Engineer: The binder covers a mostly helical face of a SiaC family regulatory phosphoprotein domain-containing protein from the Bacteroidota/Chlorobiota group.

The target sequence is MIIKKTSGSPYVKLSAEECCFEIKGNSFSNIINEIYEKILTWIDEEMPKIDCAIDCIFKFNVSNSVTYKNILIMMTKFVKLKEQGQKINIIWYYNKDEEDSLAIGEDIEELFNLPVQFIEFE

The starting binder is RRERRRRARRIRRRLRRLVRRIIAQNRRRGPNGEDPFEFSDGFEDRMADALEREFAEEGLFYRRF

A model of the two together, with the target as the first chain:
């Protein structure tokens, strides 16, 4: 599944065959609920079939509280998948100029005890 | 723009507190004690429902005051 980015919604690439999970860009427009619904459905239906370790890449520029809520729902699903034996790594990119970006990644690590690799970008 | 950021931070703090509470309430205990990351059946659905409800209540709360 590939969703092209817009000025207010992220690029999304999800592929079980390529062991790829990537969400990048801005995430604040009124269509992001629909985008996240598709992502959550893919996690439920396709991700359990993956036999490889998967690096789940998150690289947000501008985001909002709707994005945060959906991230929390995603992490709940990741916890269940890990309990079932799936190897999931979270790669969290953050911009040093966006304090809230890093804070969301830190919340994931604290709340869900998931391994998070933090990568700073400019 | 700053007001949107302050509201978003307030929502983030409220949802974070809710998640912490739900995780604590839904941890499954194994035969030999606690496993902090084994969760009871239905945990995922309860978390999603609670997050959606809390997010909607935050908006309604401000309208009523």
């Amino acid at each position: 599944m590939i969703i092209k980015k817009t000025s207010g919604s992220p690029y999304v690439k999800l592929s079980a065959e390529e062991c790829c999970f990537e969400i990048k860009g801005n995430s604040f427009s009124n269509i992001i609920n629909e985008i996240y619904e598709k992502i959550l459905t893919w996690i439920d239906e396709e991700m359990p079939k993956i036999d490889c370790a998967i690096d789940c890449i998150f690289k947000f520029n501008v985001s909002n509280s709707v994005t945060y809520k959906n991230i929390l729902i995603m992490m709940t699903k990741f916890v269940k998948l890990k309990e079932q034996g799936q190897k999931i790594n979270i790669i969290w990119y953050y911009n040093k100029d966006e304090e809230d970006s890093l804070a969301i990644g830190e919340d994931i690590e604290e709340l869900f005890n998931l391994p998070v690799q933090f990568i700073e970008f400019e | 723009r700053r007001e949107r950021r302050r509201r978003a931070r307030r929502i983030r703090r409220r949802l974070r507190r809710l998640v912490r509470r739900i995780i604590a309430q839904n941890r499954r205990r194994g035969p030999n004690g606690e496993d902090p990351f084994e969760f009871s059946d239905g945990f995922e659905d309860r978390m999603a429902d609670a997050l959606e409800r809390e997010f909607a209540e935050e908006g309604l709360f401000y309208r009523r005051f």

What does that surface offer?

Analyst: A hydrophobic patch, including Y68, L72, L111 and F112, with charged edges. The binder's arginine-rich first helix faces target E98, D100, D107 and E110, while its second helix runs past target K69, T76, K77 and K80. Every structure and outcome here is a computed prediction, unverified by measurement.

Engineer: With the starting design as the baseline, what do R12Y, R20I, L51F and F55L do?

Analyst: They bring a large predicted loss, with no reliable pose. The baseline's R12 and R20 form salt bridges with target D107 and E110, which tyrosine and isoleucine cannot make. The second-helix edits also reshape side chains lying against target L72 and V66, so the cause remains open.

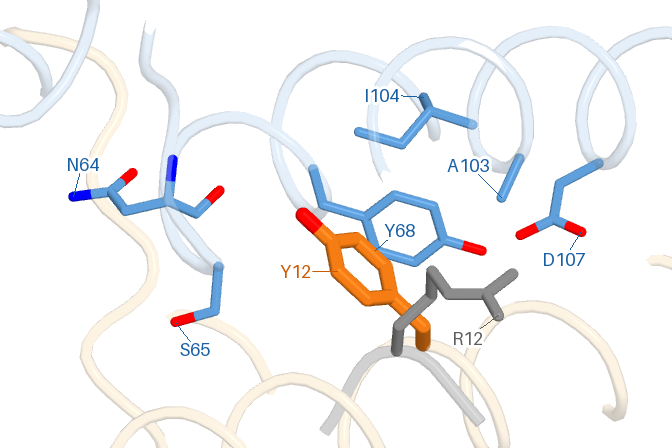
R12Y on the baseline pose near target Y68 and D107, with the old side chain gray, the new one orange and target residues blue. Here and below, any dashes link polar atoms that lie close in one sampled model; a bond that most other predictions lack is treated as absent in the text.

Engineer: What about R5Y, R12A, E44P and E52Y?

Analyst: Predicted affinity is far lower, and the binder's placement is uncertain. Each edit removes a charge that pairs with the target: R5 with E98, R12 with D107, E44 with K77 and K80, and E52 with K69. Proline may also disrupt the second helix.

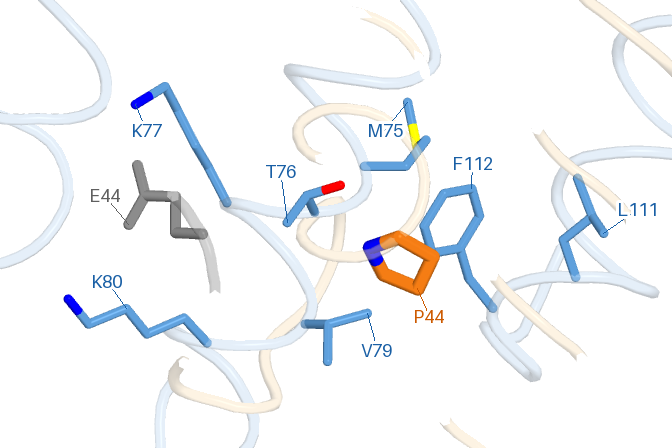
E44P on the baseline pose near target T76, K77 and K80.

Engineer: And L15K, R16K, V19P and F55L?

Analyst: These are expected to hurt badly, leaving no trustworthy pose. Binder L15 and V19 both rest on target L72 in the baseline. A charge on that hydrophobic face and a proline within the first helix are plausible causes, though neither is isolated.

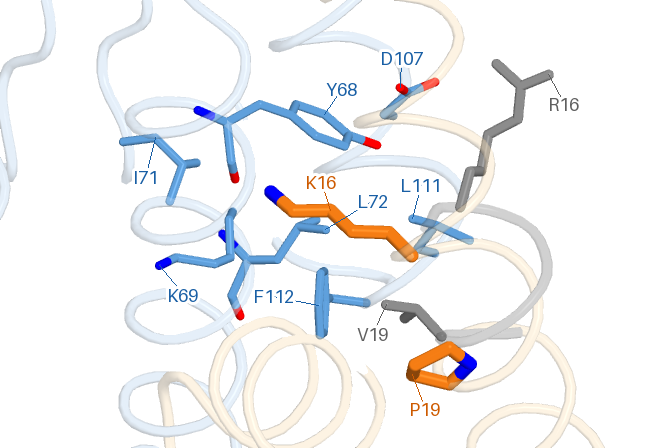
R16K and V19P on the baseline pose near target L72, D107, L111 and F112.

Engineer: How do the loop edits G30K, F61D, Y62N and R64P fare?

Analyst: They are predicted to boost binding, and this variant becomes the baseline. None of the old residues holds a steady contact. Now binder D61 hydrogen-bonds with target S65, N62 with target S29 and N64, and P64 lies against target F28 and V62. Binder F65 also pairs backbones with target S63, while K30 stays free. The newly engaged tail may outweigh the salt bridges lost at binder R5 and R9.

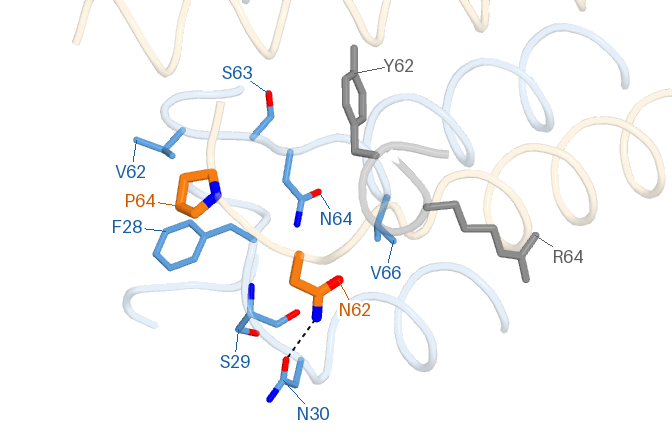
Y62N and R64P near target F28, S29, V62 and N64, with the old binder overlaid on the new pose.

Engineer: What happens with I23V, S40N and E52D?

Analyst: Predicted affinity falls steeply. On shortening to valine, binder position 23 leaves target F112 and only grazes L111. But D52 keeps the salt bridge to target K69, and position 40 has no steady contact either way, so the contacts hardly explain so large a drop.

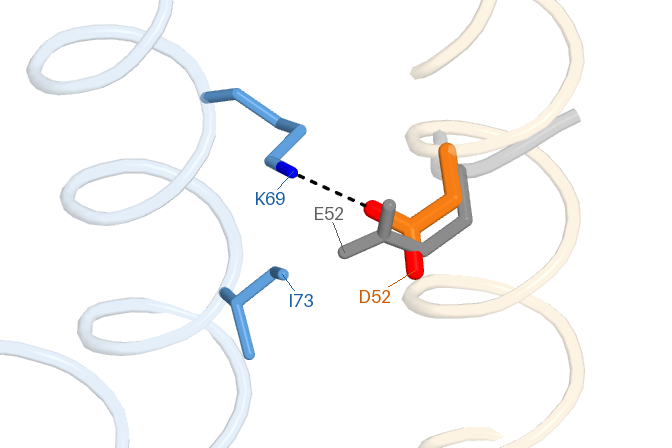
E52D near target K69 and I73.

Engineer: How about R1W, I11T, I23F and E44D?

Analyst: That is a predicted loss. Binder W1 makes no steady contact, while T11 and F23 keep their target partners, S65 and F112. The shorter acid at binder position 44 still pairs with target lysines but stops packing on T76. Binder V19 also leaves target L72 and the tail sheds hydrogen bonds, which may account for the decline.

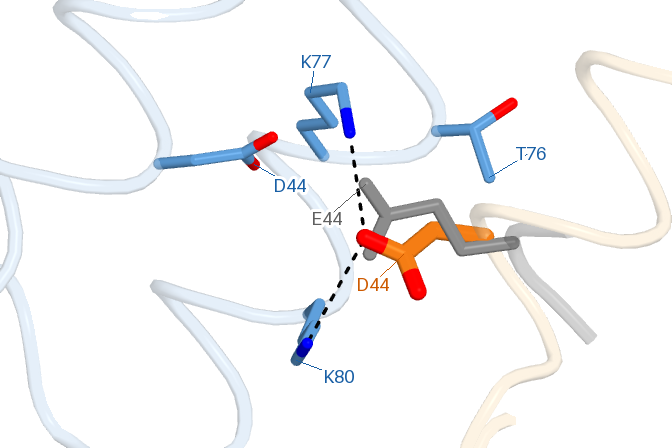
Binder edit E44D near target D44, T76, K77 and K80.

Engineer: And R27P, L51F and P64R?

Analyst: They are predicted to diminish binding sharply, and no dependable pose emerges. P64R removes the proline lying on target F28 and V62, while L51F puts a bulky ring where leucine meets target L72 and I73. Either could matter, as could a stiffer loop at binder position 27.

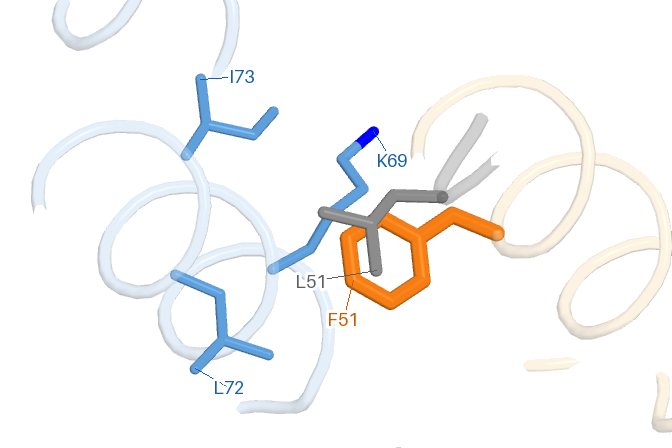
L51F near target K69, L72 and I73.

Engineer: What do A48V, E52D and R63V give?

Analyst: A predicted gain, so all three carry into the new baseline. Binder V48 packs against target I73, which alanine only brushes, and D52 retains the K69 salt bridge. Where binder R63 skims the surface, V63 settles on target S65 and hydrogen-bonds through its backbone. Closer packing at both valines may explain the gain. E52D evidently can be accommodated, despite its earlier appearance in a loss.

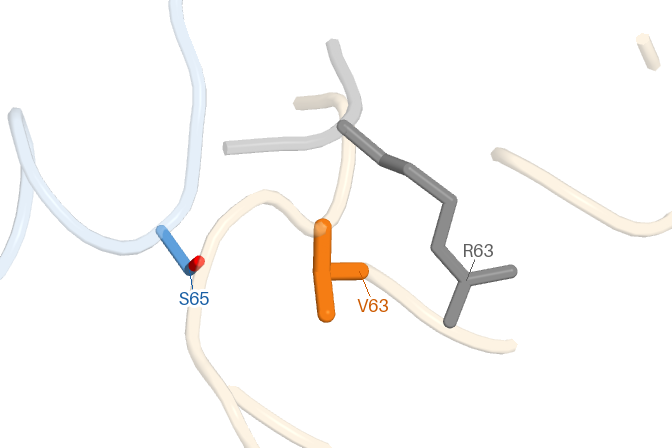
R63V near target S65.

Engineer: What follows from R16Q, R20E, F55Y and L60V?

Analyst: Predicted affinity is lower. Binder Q16 trades a salt bridge with target D107 for a hydrogen bond, and E20 gives up the pairing with target E110. Binder Y55 gains hydrogen bonding but leaves target V66, while V60 keeps the backbone bond to S65. Putting an acid beside the target's acidic edge is a likely cost.

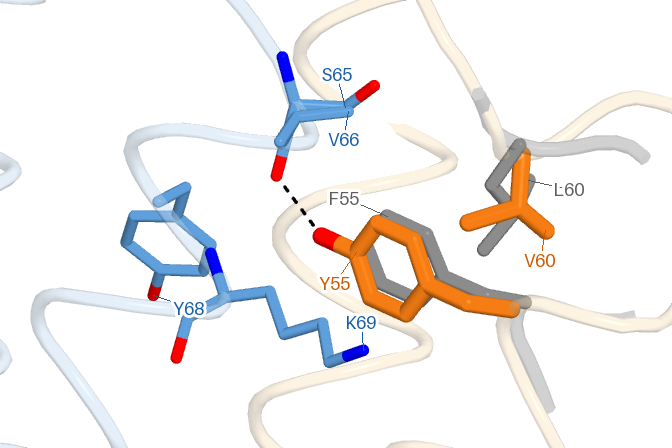
F55Y and L60V near target S65, V66 and K69.

Engineer: And I23Q, K30L, F39W and F55V?

Analyst: They are expected to hurt, and the pose shifts. Binder Q23 loses target L111 and F112, and V55 loses S65, V66 and K69. Position 39 moves from target V79 and E83 to the area around Y68, while binder L30 finds target F28 and N64. Those new contacts apparently fail to replace the original packing.

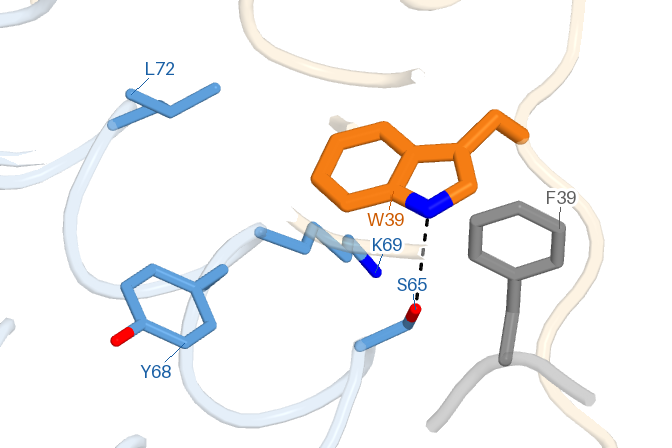
F39W near target S65, Y68, K69 and L72, with the old binder overlaid on the new pose.

Engineer: What about I23V, F37A and G42A?

Analyst: Predicted binding is essentially unchanged, and the baseline stays. Binder V23 again loses target F112, position 37 only grazes target E83 with either side chain, and position 42 stays free. New contacts, including binder R16 with target E110, may compensate. I23V is therefore not always costly.

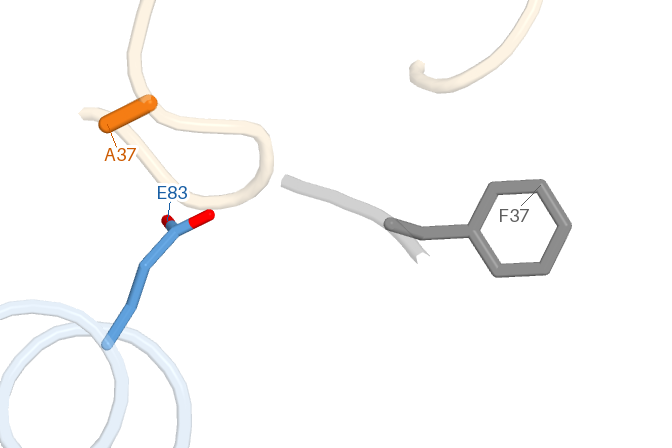
F37A near target E83, with the old binder overlaid on the new pose.

Engineer: How do L15M, K30N, D52Y and D61Q fare?

Analyst: The predicted loss is large, with the binder in a different pose. Binder position 15 moves from target Y68 to L111, Y52 loses the K69 salt bridge, and N30 and Q61 hold no steady contact. Both variants with tyrosine at 52 do poorly, hinting that the acid helps position the second helix.

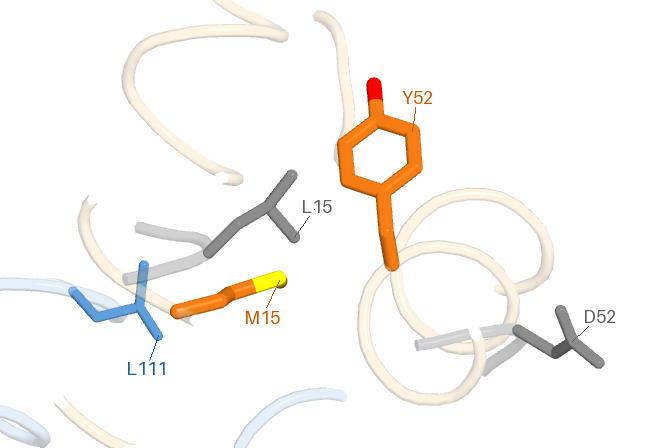
L15M and D52Y with target L111, and the old binder overlaid on the new pose.

Engineer: And R12S, E44H, V63A and P64N?

Analyst: Predicted affinity is much lower, and the pose moves. Binder S12 gives up packing on target Y68 and the salt bridge, now with D100. H44 hydrogen-bonds to target T76 but loses the pairing with K77 and K80. Binder A63 and N64 make no steady contact, and neighbouring tail bonds vanish. Both helices and the tail seem to loosen together.

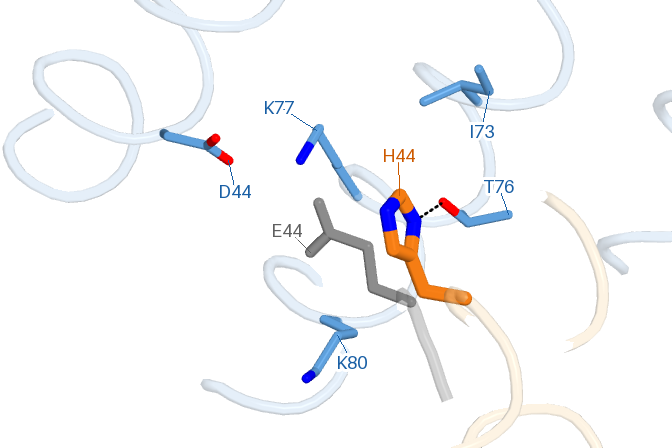
E44H near target T76, K77 and K80.

Engineer: What do R5E, V19S, M47Y and N62Q do?

Analyst: They are predicted to diminish binding. Binder E5 loses the salt bridge to target E98, and polar S19 keeps L111 but leaves L72 and F112. Binder Y47 reaches both of those residues, and Q62 bonds to target N64 instead of S65, apparently without repaying the losses.

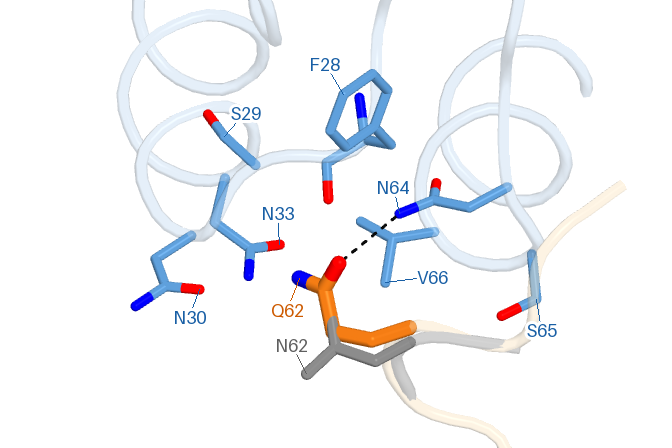
N62Q near target N64 and S65.

Engineer: How about F39K, E44F and F55L?

Analyst: These are expected to hurt severely. Binder K39 loses target V79 and E83. F44 packs on target T76 and K77 but cannot form salt bridges, and L55 keeps only K69, leaving S65 and V66. The second helix plausibly loses support at both ends.

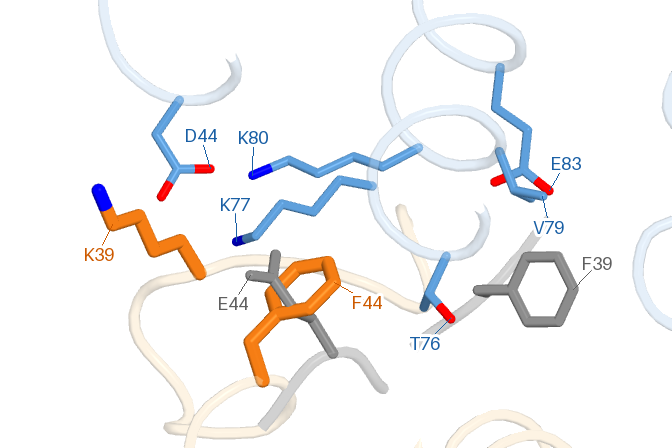
E44F and F39K near target T76, K77, V79, K80 and E83.

Engineer: And R16N, V48Y and L51M?

Analyst: Predicted affinity holds about level, so the baseline stands. Binder N16 replaces its salt bridge with hydrogen bonds to target Y68 and D107. Y48 still packs on target I73, and M51 on K69 and L72. Preserved packing may explain the tolerance, even as binder D52 loses its salt bridge.

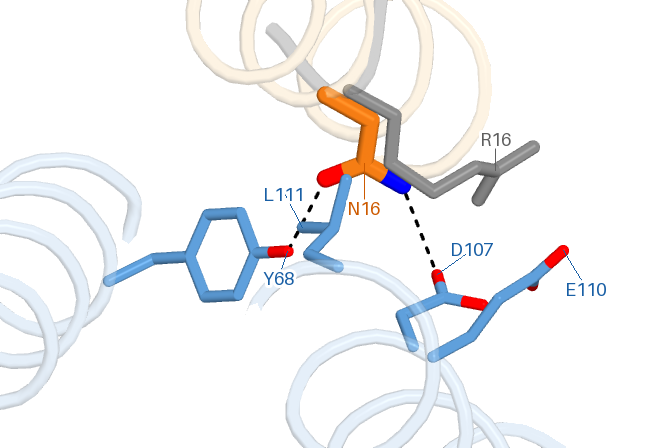
R16N near target Y68, D107 and L111.

Engineer: Which design comes out best overall?

Analyst: The one combining G30K, F61D, Y62N and R64P with A48V, E52D and R63V. Its predicted affinity is far higher than the starting design's, and its interface is confidently modelled.

Its sequence is RRERRRRARRIRRRLRRLVRRIIAQNRRRKPNGEDPFEFSDGFEDRMVDALDREFAEEGLDNVPF

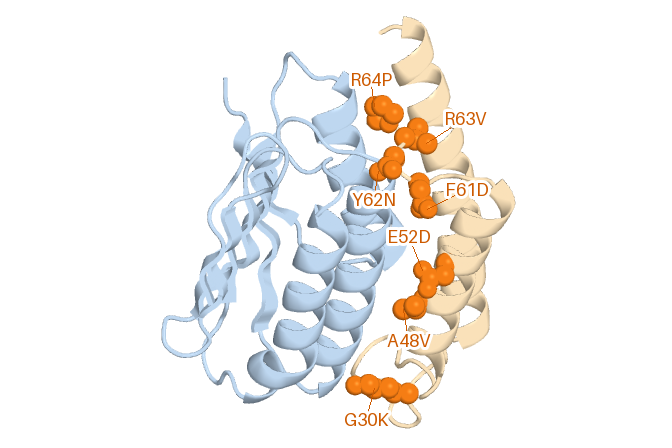
The final complex, with the target pale blue, the binder pale orange and side chains differing from the start as orange spheres.

Engineer: What does this target want from a binder?

Analyst: The predictions favor a hydrophobic centre with matched charges around it, though grouped edits make each position's role an inference. Binder L15, V19 and L51 supply nonpolar packing on target Y68, L72, L111 and F112. Valine at 48 suits target I73, and phenylalanines at 39 and 55 flank the second helix. Arginines at binder 5, 9, 12 and 20 suit the acidic edge, while 16 can be neutral and polar. Glutamate at binder 44 and an acid at 52 meet the target's lysines.

Both predicted gains bring the tail against the target around S63 to S65, ending with binder N62, V63, P64 and F65 and relying largely on backbone hydrogen bonds. The predictions argue against prolines within the helices, polar side chains in the hydrophobic centre, acids facing the acidic edge, and replacing binder R12, E44 or F55.